Client: The target is a probable nicotinate-nucleotide adenylyltransferase from Pseudomonadota.

Target sequence: MKIGILGGTFDPPHIGHLNISLEAIKKFQLNKVIWLITKKNPLKKKNSMDDVFHRIKLCNEFVKKNKNIIKIQYTEEKTGSNFLFDNIGYIIKKSVNHNYYFIMGADSFVKFNQWKKYNEILNKLSIIVINRPEFSIKSLNSIAAKKLEKYKSLNLVSKDKQHRWYFLSTKGMNVSSSKIKKTVNAN

Starting minibinder: QTEEEVKKAGREMLQEVKDLIDEVKEEDDDDVKEFKQNQVEVNAELLALYLIKHGQKDLLKQLIEALS

The two are predicted to dock like this:
Amino acid sequence: MKIGILGGTFDPPHIGHLNISLEAIKKFQLNKVIWLITKKNPLKKKNSMDDVFHRIKLCNEFVKKNKNIIKIQYTEEKTGSNFLFDNIGYIIKKSVNHNYYFIMGADSFVKFNQWKKYNEILNKLSIIVINRPEFSIKSLNSIAAKKLEKYKSLNLVSKDKQHRWYFLSTKGMNVSSSKIKKTVNAN
Amino acid sequence: QTEEEVKKAGREMLQEVKDLIDEVKEEDDDDVKEFKQNQVEVNAELLALYLIKHGQKDLLKQLIEALS
């Protein structure tokens, strides 16, 4: 199967998480997407097991109409690590016979070089970068984009076994909606 | 969190685990069945940790029985 992994706090889950997931599903014909819950900032003392359990409950309610394709997981208690690199590795190692894709927004990709072993993640899985408004130039000129340039692909089908990263445009986004959002946030 | 809120959250997650177990039983595709079995395992282990933390012995017994 083709399995996407979307990492995040999901605090709370929102339509942005769902839209990124659905775009990746459509373009790559993913069979499943795992929403991999991470603990909040490790510097916050309120990152409790109860808080994670509550976010899982909220995610399950949020995706109930997509429950056949979107599944919620939290693995940090099993791995003893709050780093996505380690938790993604655990998921892949548990079931190796699938094609895995890490899904992330372009806003996250701008700072991807700050993640543990970011330059080694393509040893484990391919990366799908979903464009976000105002982040196309920043993400494509990021440290991670430059470091991983030779692994970038414009073709969604590859004949080799090399993991690649892909940039998916969201050009259909309405400019009027962006203006409305700015007006609401200025209040 | 109140004891009542803990019990409610535990019962809701237990029902989700039971529903996932039923999905596994109804699945004929070996690869999809393996994925669903892994999803049962992940959710059941997390629920067990939550129930142990909050001393929810009756719900924990029900979880163990659902997995048998």
């Amino acid at each position: 199967m083709k399995i996407g992994i979307l990492g995040g706090t999901f605090d709370p889950p929102h339509i942005g998480h769902l839209n990124i997931s659905l775009e990746a599903i459509k373009k790559f014909q993913l069979n499943k997407v795992i929403w991999l819950i991470t603990k909040k900032n490790p510097l916050k003392k309120k990152n409790s097991m109860d808080d994670v359990f509550h976010r899982i409950k909220l995610c399950n309610e949020f995706v109930k109409k997509n429950k056949n394709i979107i599944k919620i997981q939290y693995t940090e208690e099993k791995t003893g690590s709050n780093f996505l690199f380690d938790n993604i590795g655990y998921i892949i190692k548990k079931s190796v016979n699938h094609n895995y894709y890490f899904i992330m927004g372009a806003d996250s990709f701008v700072k991807f070089n700050q993640w543990k072993k970011y330059n080694e993640i393509l040893n484990k899985l391919s990366i799908i970068v979903i464009n976000r408004p105002e982040f196309s130039i920043k993400s494509l000129n990021s440290i991670a984009a430059k470091k991983l340039e030779k692994y970038k692909s414009l073709n969604l089908v590859s004949k080799d076994k090399q993991h690649r990263w892909y940039f998916l445009s969201t050009k259909g986004m309405n400019v009027s909606s962006s203006k409305i959002k700015k007006t609401v946030n200025a209040n | 969190q109140t004891e009542e809120e803990v019990k409610k959250a535990g019962r809701e997650m237990l029902q989700e685990v039971k529903d996932l177990i039923d999905e596994v039983k109804e699945e004929d595709d070996d690869d999809v069945k393996e994925f669903k079995q892994n999803q049962v395992e992940v959710n059941a282990e997390l629920l067990a940790l939550y129930l142990i933390k909050h001393g929810q012995k009756d719900l924990l017994k029900q979880l163990i029985e659902a997995l048998s």

Consultant: Every structure and change in binding here is a computational prediction, with nothing measured.

Client: What does Asp31Lys do to the binder in the first round?

Consultant: Predicted binding is weaker than for the starting design, our reference. Asp31, in the binder's second helix, rests against target His98. Lysine reverses the charge and adds length, but the variant has no reliable pose to show which matters.

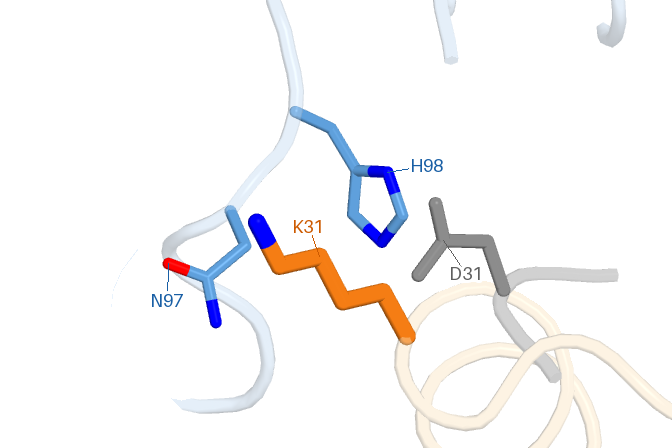
Asp31Lys near target Asn97 and His98, with the old side chain gray, the new one orange and target residues blue. Here and below, any dashes link polar atoms that lie close in one sampled model; a bond that most other predictions lack is treated as absent in the text.

Client: And Asn38Asp, along the same helix?

Consultant: The calculation disfavors it. Asn38 only grazes target Lys94 and Ser95. An acid near lysine might seem attractive, but the aspartate's placement is uncertain, and the contacts don't explain the loss.

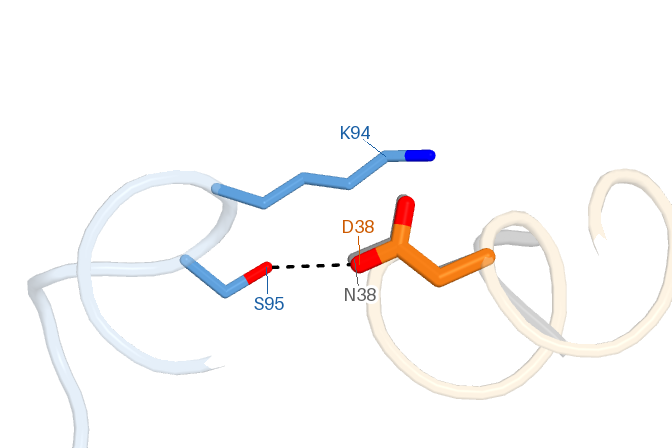
Asn38Asp beside target Lys94 and Ser95.

Client: What about Leu47His?

Consultant: Predicted binding is much weaker. Leu47, on the second helix, lies against target Phe53. The variant can't be placed with confidence, but polar histidine is probably a poor substitute for leucine against that hydrophobic ring.

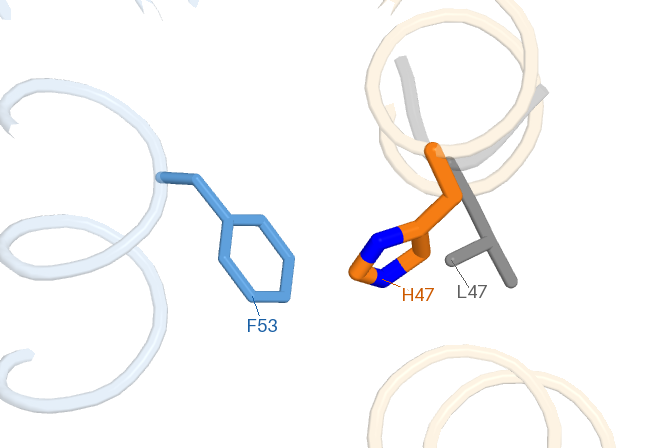
Leu47His with target Phe53.

Client: How does Phe35Ile fare?

Consultant: It is predicted to diminish binding sharply. From the second helix, Phe35 reaches target Met1, Ile3, Lys32, Ile34 and Lys71. Isoleucine's contacts are uncertain, though a smaller, branched side chain presumably cannot cover the same surface.

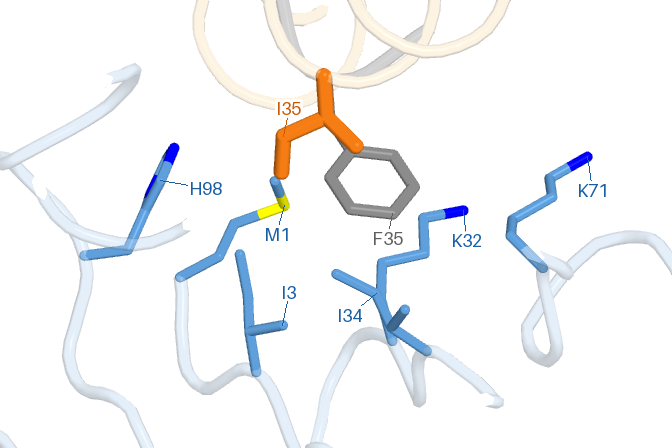
Phe35Ile, overlaid on the reference pose, with target Met1, Ile3, Lys32, Ile34, Lys71 and His98.

Client: And Val32Trp, one turn earlier?

Consultant: Modelled binding weakens. Val32 touches target Met1, and tryptophan may be too bulky there, although no dependable pose confirms that.

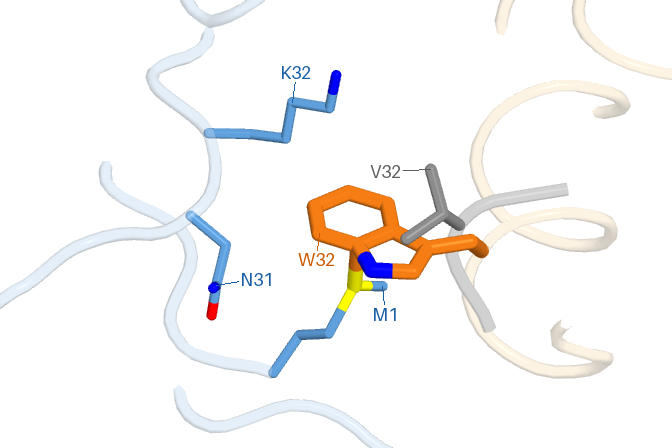
Val32Trp near target Met1, Asn31 and Lys32.

Client: What happens with Lys53Gly?

Consultant: It is disfavored by the calculation. Lys53, late in the second helix, leans on target Asp50 and forms a salt bridge with it. The new arrangement is unclear, but glycine cannot supply that charge and may also loosen the helix.

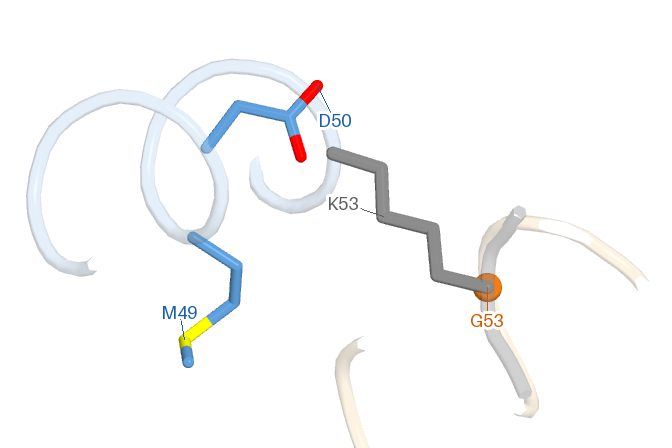
Lys53Gly beside target Met49 and Asp50.

Client: What about Met13Leu, in the first helix?

Consultant: Predicted binding is weaker. Met13 nestles against target Phe53 and Ile56. Leucine is also hydrophobic, so methionine's reach and flexibility may be what counts, though the variant's geometry is unresolved.

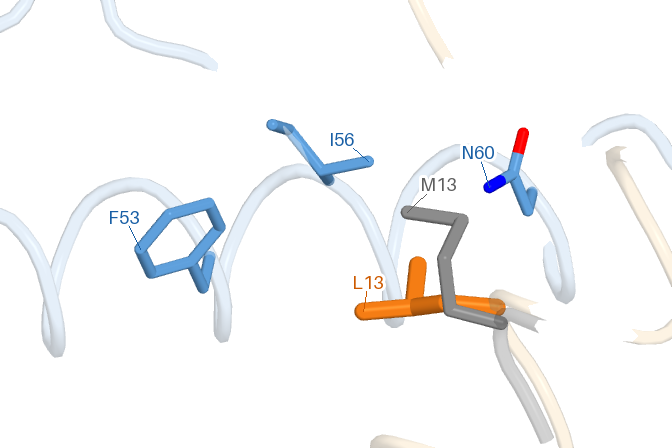
Met13Leu with target Phe53, Ile56 and Asn60.

Client: Back at binder position 31, how does Asp31His do?

Consultant: It is predicted to diminish binding, and no trustworthy pose shows what replaces aspartate's contact with target His98. Since lysine also loses, a short or acidic side chain may suit this spot.

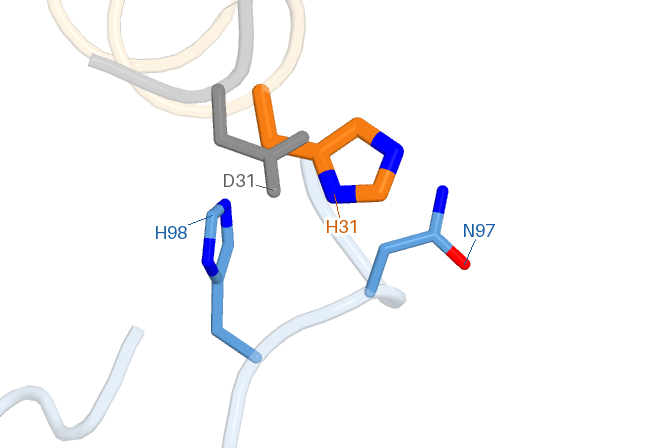
Asp31His near target Asn97 and His98.

Client: And Tyr50Ser?

Consultant: The calculation strongly disfavors it. Tyr50, on the second helix, sits against target Phe53. Serine's position is uncertain, but it is probably too small and polar to replace a ring. As with Leu47His, disturbing a partner of target Phe53 looks costly.

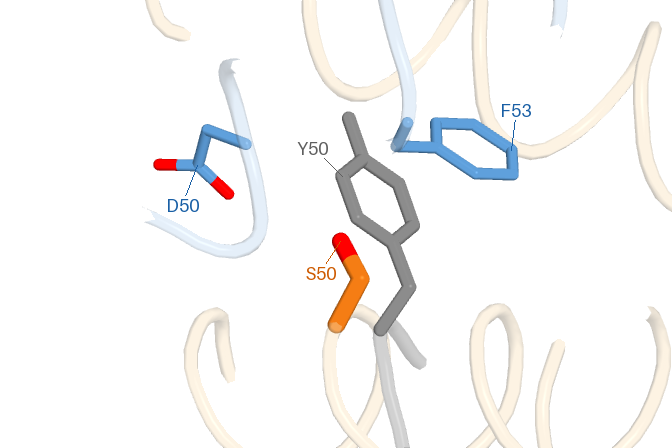
Tyr50Ser with target Asp50 and Phe53.

Client: What does Gln39Ala do?

Consultant: Predicted binding is much stronger, and this variant becomes the reference. Gln39, midway along the second helix, touches target Lys71 and hydrogen-bonds to the target's Gln73 and Ile72 backbone. Alanine keeps only the Lys71 contact.

Elsewhere, binder Gln1 gains a hydrogen bond to target His54, and binder Ala9 and Met13 meet target Lys57. Binder Phe35 loses target Met1 and Ile3, while binder Leu46 loses target Met49. A small, helix-friendly residue may let the whole binder settle better, outweighing the lost hydrogen bonds.

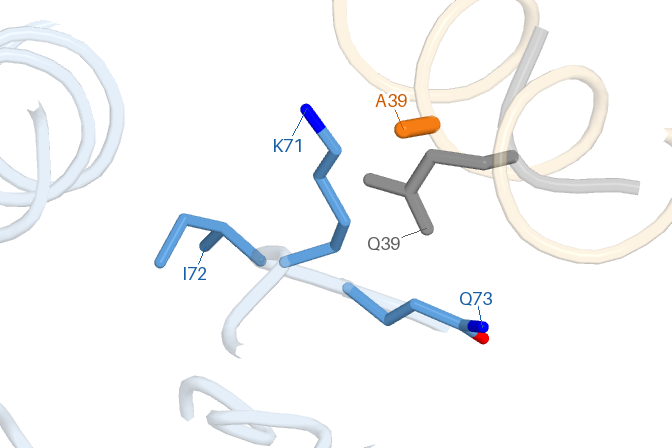
Gln39Ala beside target Lys71, Ile72 and Gln73.

Client: With Ala39 in place, what about Leu46Val?

Consultant: It is predicted to boost binding and is carried forward. On the second helix, leucine contacts target Val52, Ile56 and Tyr74, whereas valine meets target Met49, Phe53 and Ile56. Binder Ala9 also gains packing against target Phe53, and binder His54 against target Asp50. The shorter side chain seems to fit this hydrophobic patch more comfortably.

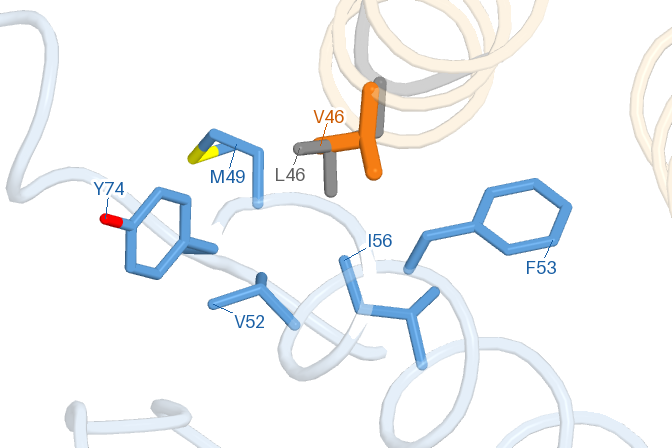
Leu46Val among target Met49, Val52, Phe53, Ile56 and Tyr74.

Client: How does Gln1Pro compare with that new reference?

Consultant: Predicted binding is essentially unchanged, so Gln1 stays. Proline gives up the hydrogen bond to target His54 and makes no lasting contact. A bond from the binder's presumably mobile tip may be worth little.

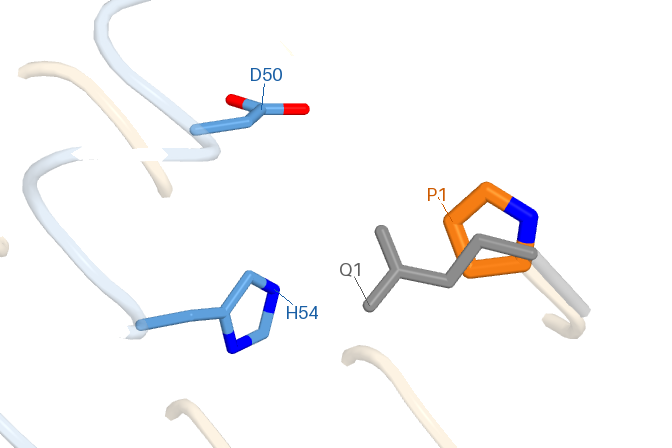
Gln1Pro near target Asp50 and His54.

Client: And Glu12Leu?

Consultant: The calculation is indifferent, and the reference stands. Glu12, on the first helix, packs against target Lys57 and forms a salt bridge with it, but also lies near the like-charged target Glu61. Leucine merely brushes Glu61. Losing an attraction and a repulsion together may cancel out.

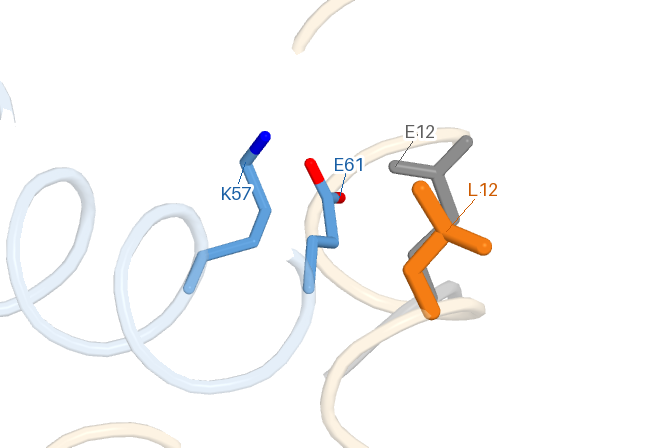
Glu12Leu with target Lys57 and Glu61.

Client: What about Glu41Ala?

Consultant: Computed binding is weaker, so the substitution is dropped. Glu41, on the second helix, forms a salt bridge with target Lys94, while alanine finds no stable partner. That charge pair appears to contribute.

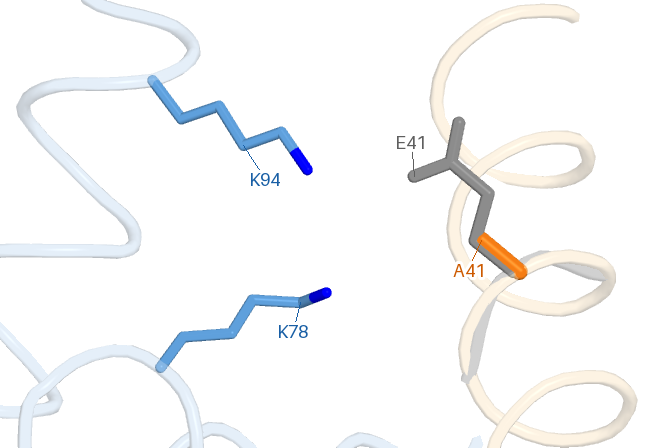
Glu41Ala near target Lys78 and Lys94.

Client: And next door, Val42Ser?

Consultant: It is favored by the calculation and joins the reference. Serine keeps valine's contact with target Gln73 and adds a hydrogen bond to the backbone of target Tyr74. Binder Phe35 regains target Ile3, and binder Asn38 now presses on target Lys94 and hydrogen-bonds to target Ser95. A small polar group probably suits this accessible stretch of backbone.

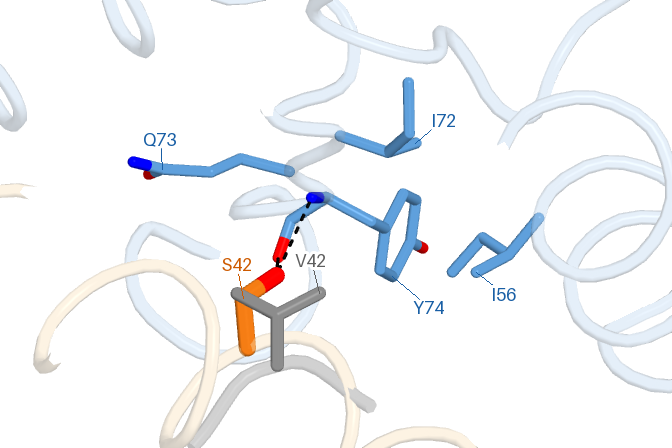
Val42Ser with target Ile56, Ile72, Gln73 and Tyr74.

Client: What does Gly10Ser do on that background?

Consultant: Predicted binding stays about level, and glycine remains. Either residue only skims target Phe53 from the first helix, so serine seems to add nothing useful.

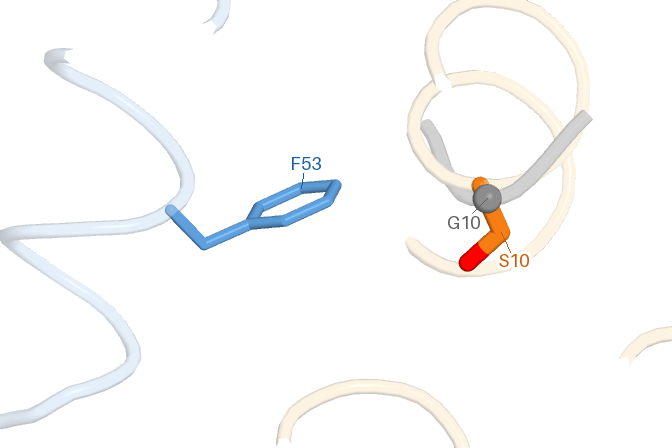
Gly10Ser beside target Phe53.

Client: How about Glu12Lys?

Consultant: Modelled binding is about the same, so the reference keeps Glu12. Lysine trades the salt bridge with target Lys57 for packing and a salt bridge with target Glu61. Either charge finds a partner, yet leucine does about as well with neither bridge, suggesting this position contributes little overall.

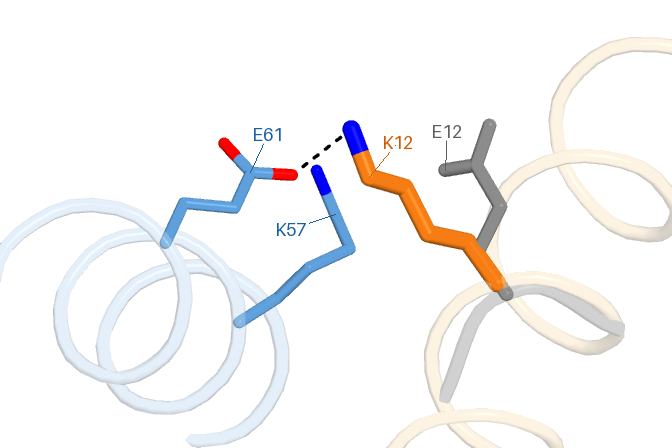
Glu12Lys with target Lys57 and Glu61.

Client: Which design comes out best overall?

Consultant: The one carrying Gln39Ala+Val42Ser+Leu46Val. Its predicted binding is much stronger than the starting design's, and its interface is modelled with confidence.

Final sequence: QTEEEVKKAGREMLQEVKDLIDEVKEEDDDDVKEFKQNAVESNAEVLALYLIKHGQKDLLKQLIEALS

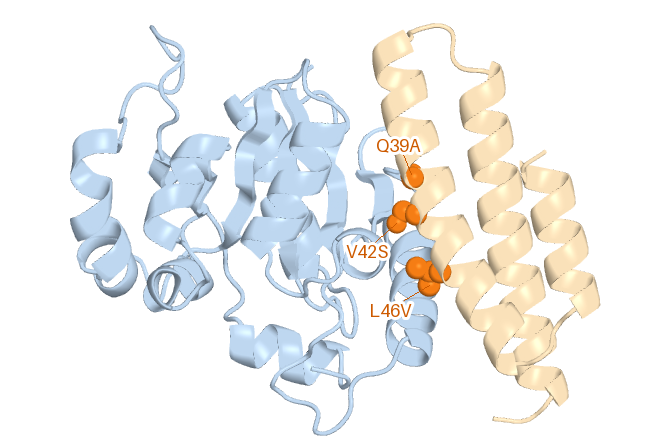
The final complex, with the target pale blue, the binder pale orange and the Gln39Ala+Val42Ser+Leu46Val side chains as orange spheres.

Client: So what does this target want from a binder?

Consultant: The predictions favor hydrophobic cover for two areas. Around target Phe53 and Ile56, the binder supplies Leu47, aromatic Tyr50, flexible Met13 and compact Val46. Against target Ile3, Lys32, Ile34 and Lys71, it supplies the broad ring of Phe35. Between them, facing the target's stretch from Lys71 to Tyr74, small side chains are favored: alanine at binder position 39 and a hydrogen-bonding serine at 42.

Around that core, the calculation favors keeping binder Glu41 paired with target Lys94 and binder Lys53 with target Asp50, along with the binder's Asp31 and Asn38. Binder positions 1, 10 and 12 tolerate the substitutions tried. The predictions argue against tryptophan at binder position 32 and, most strongly, against losing the rings at 35 and 50 or putting a polar residue such as histidine at 47.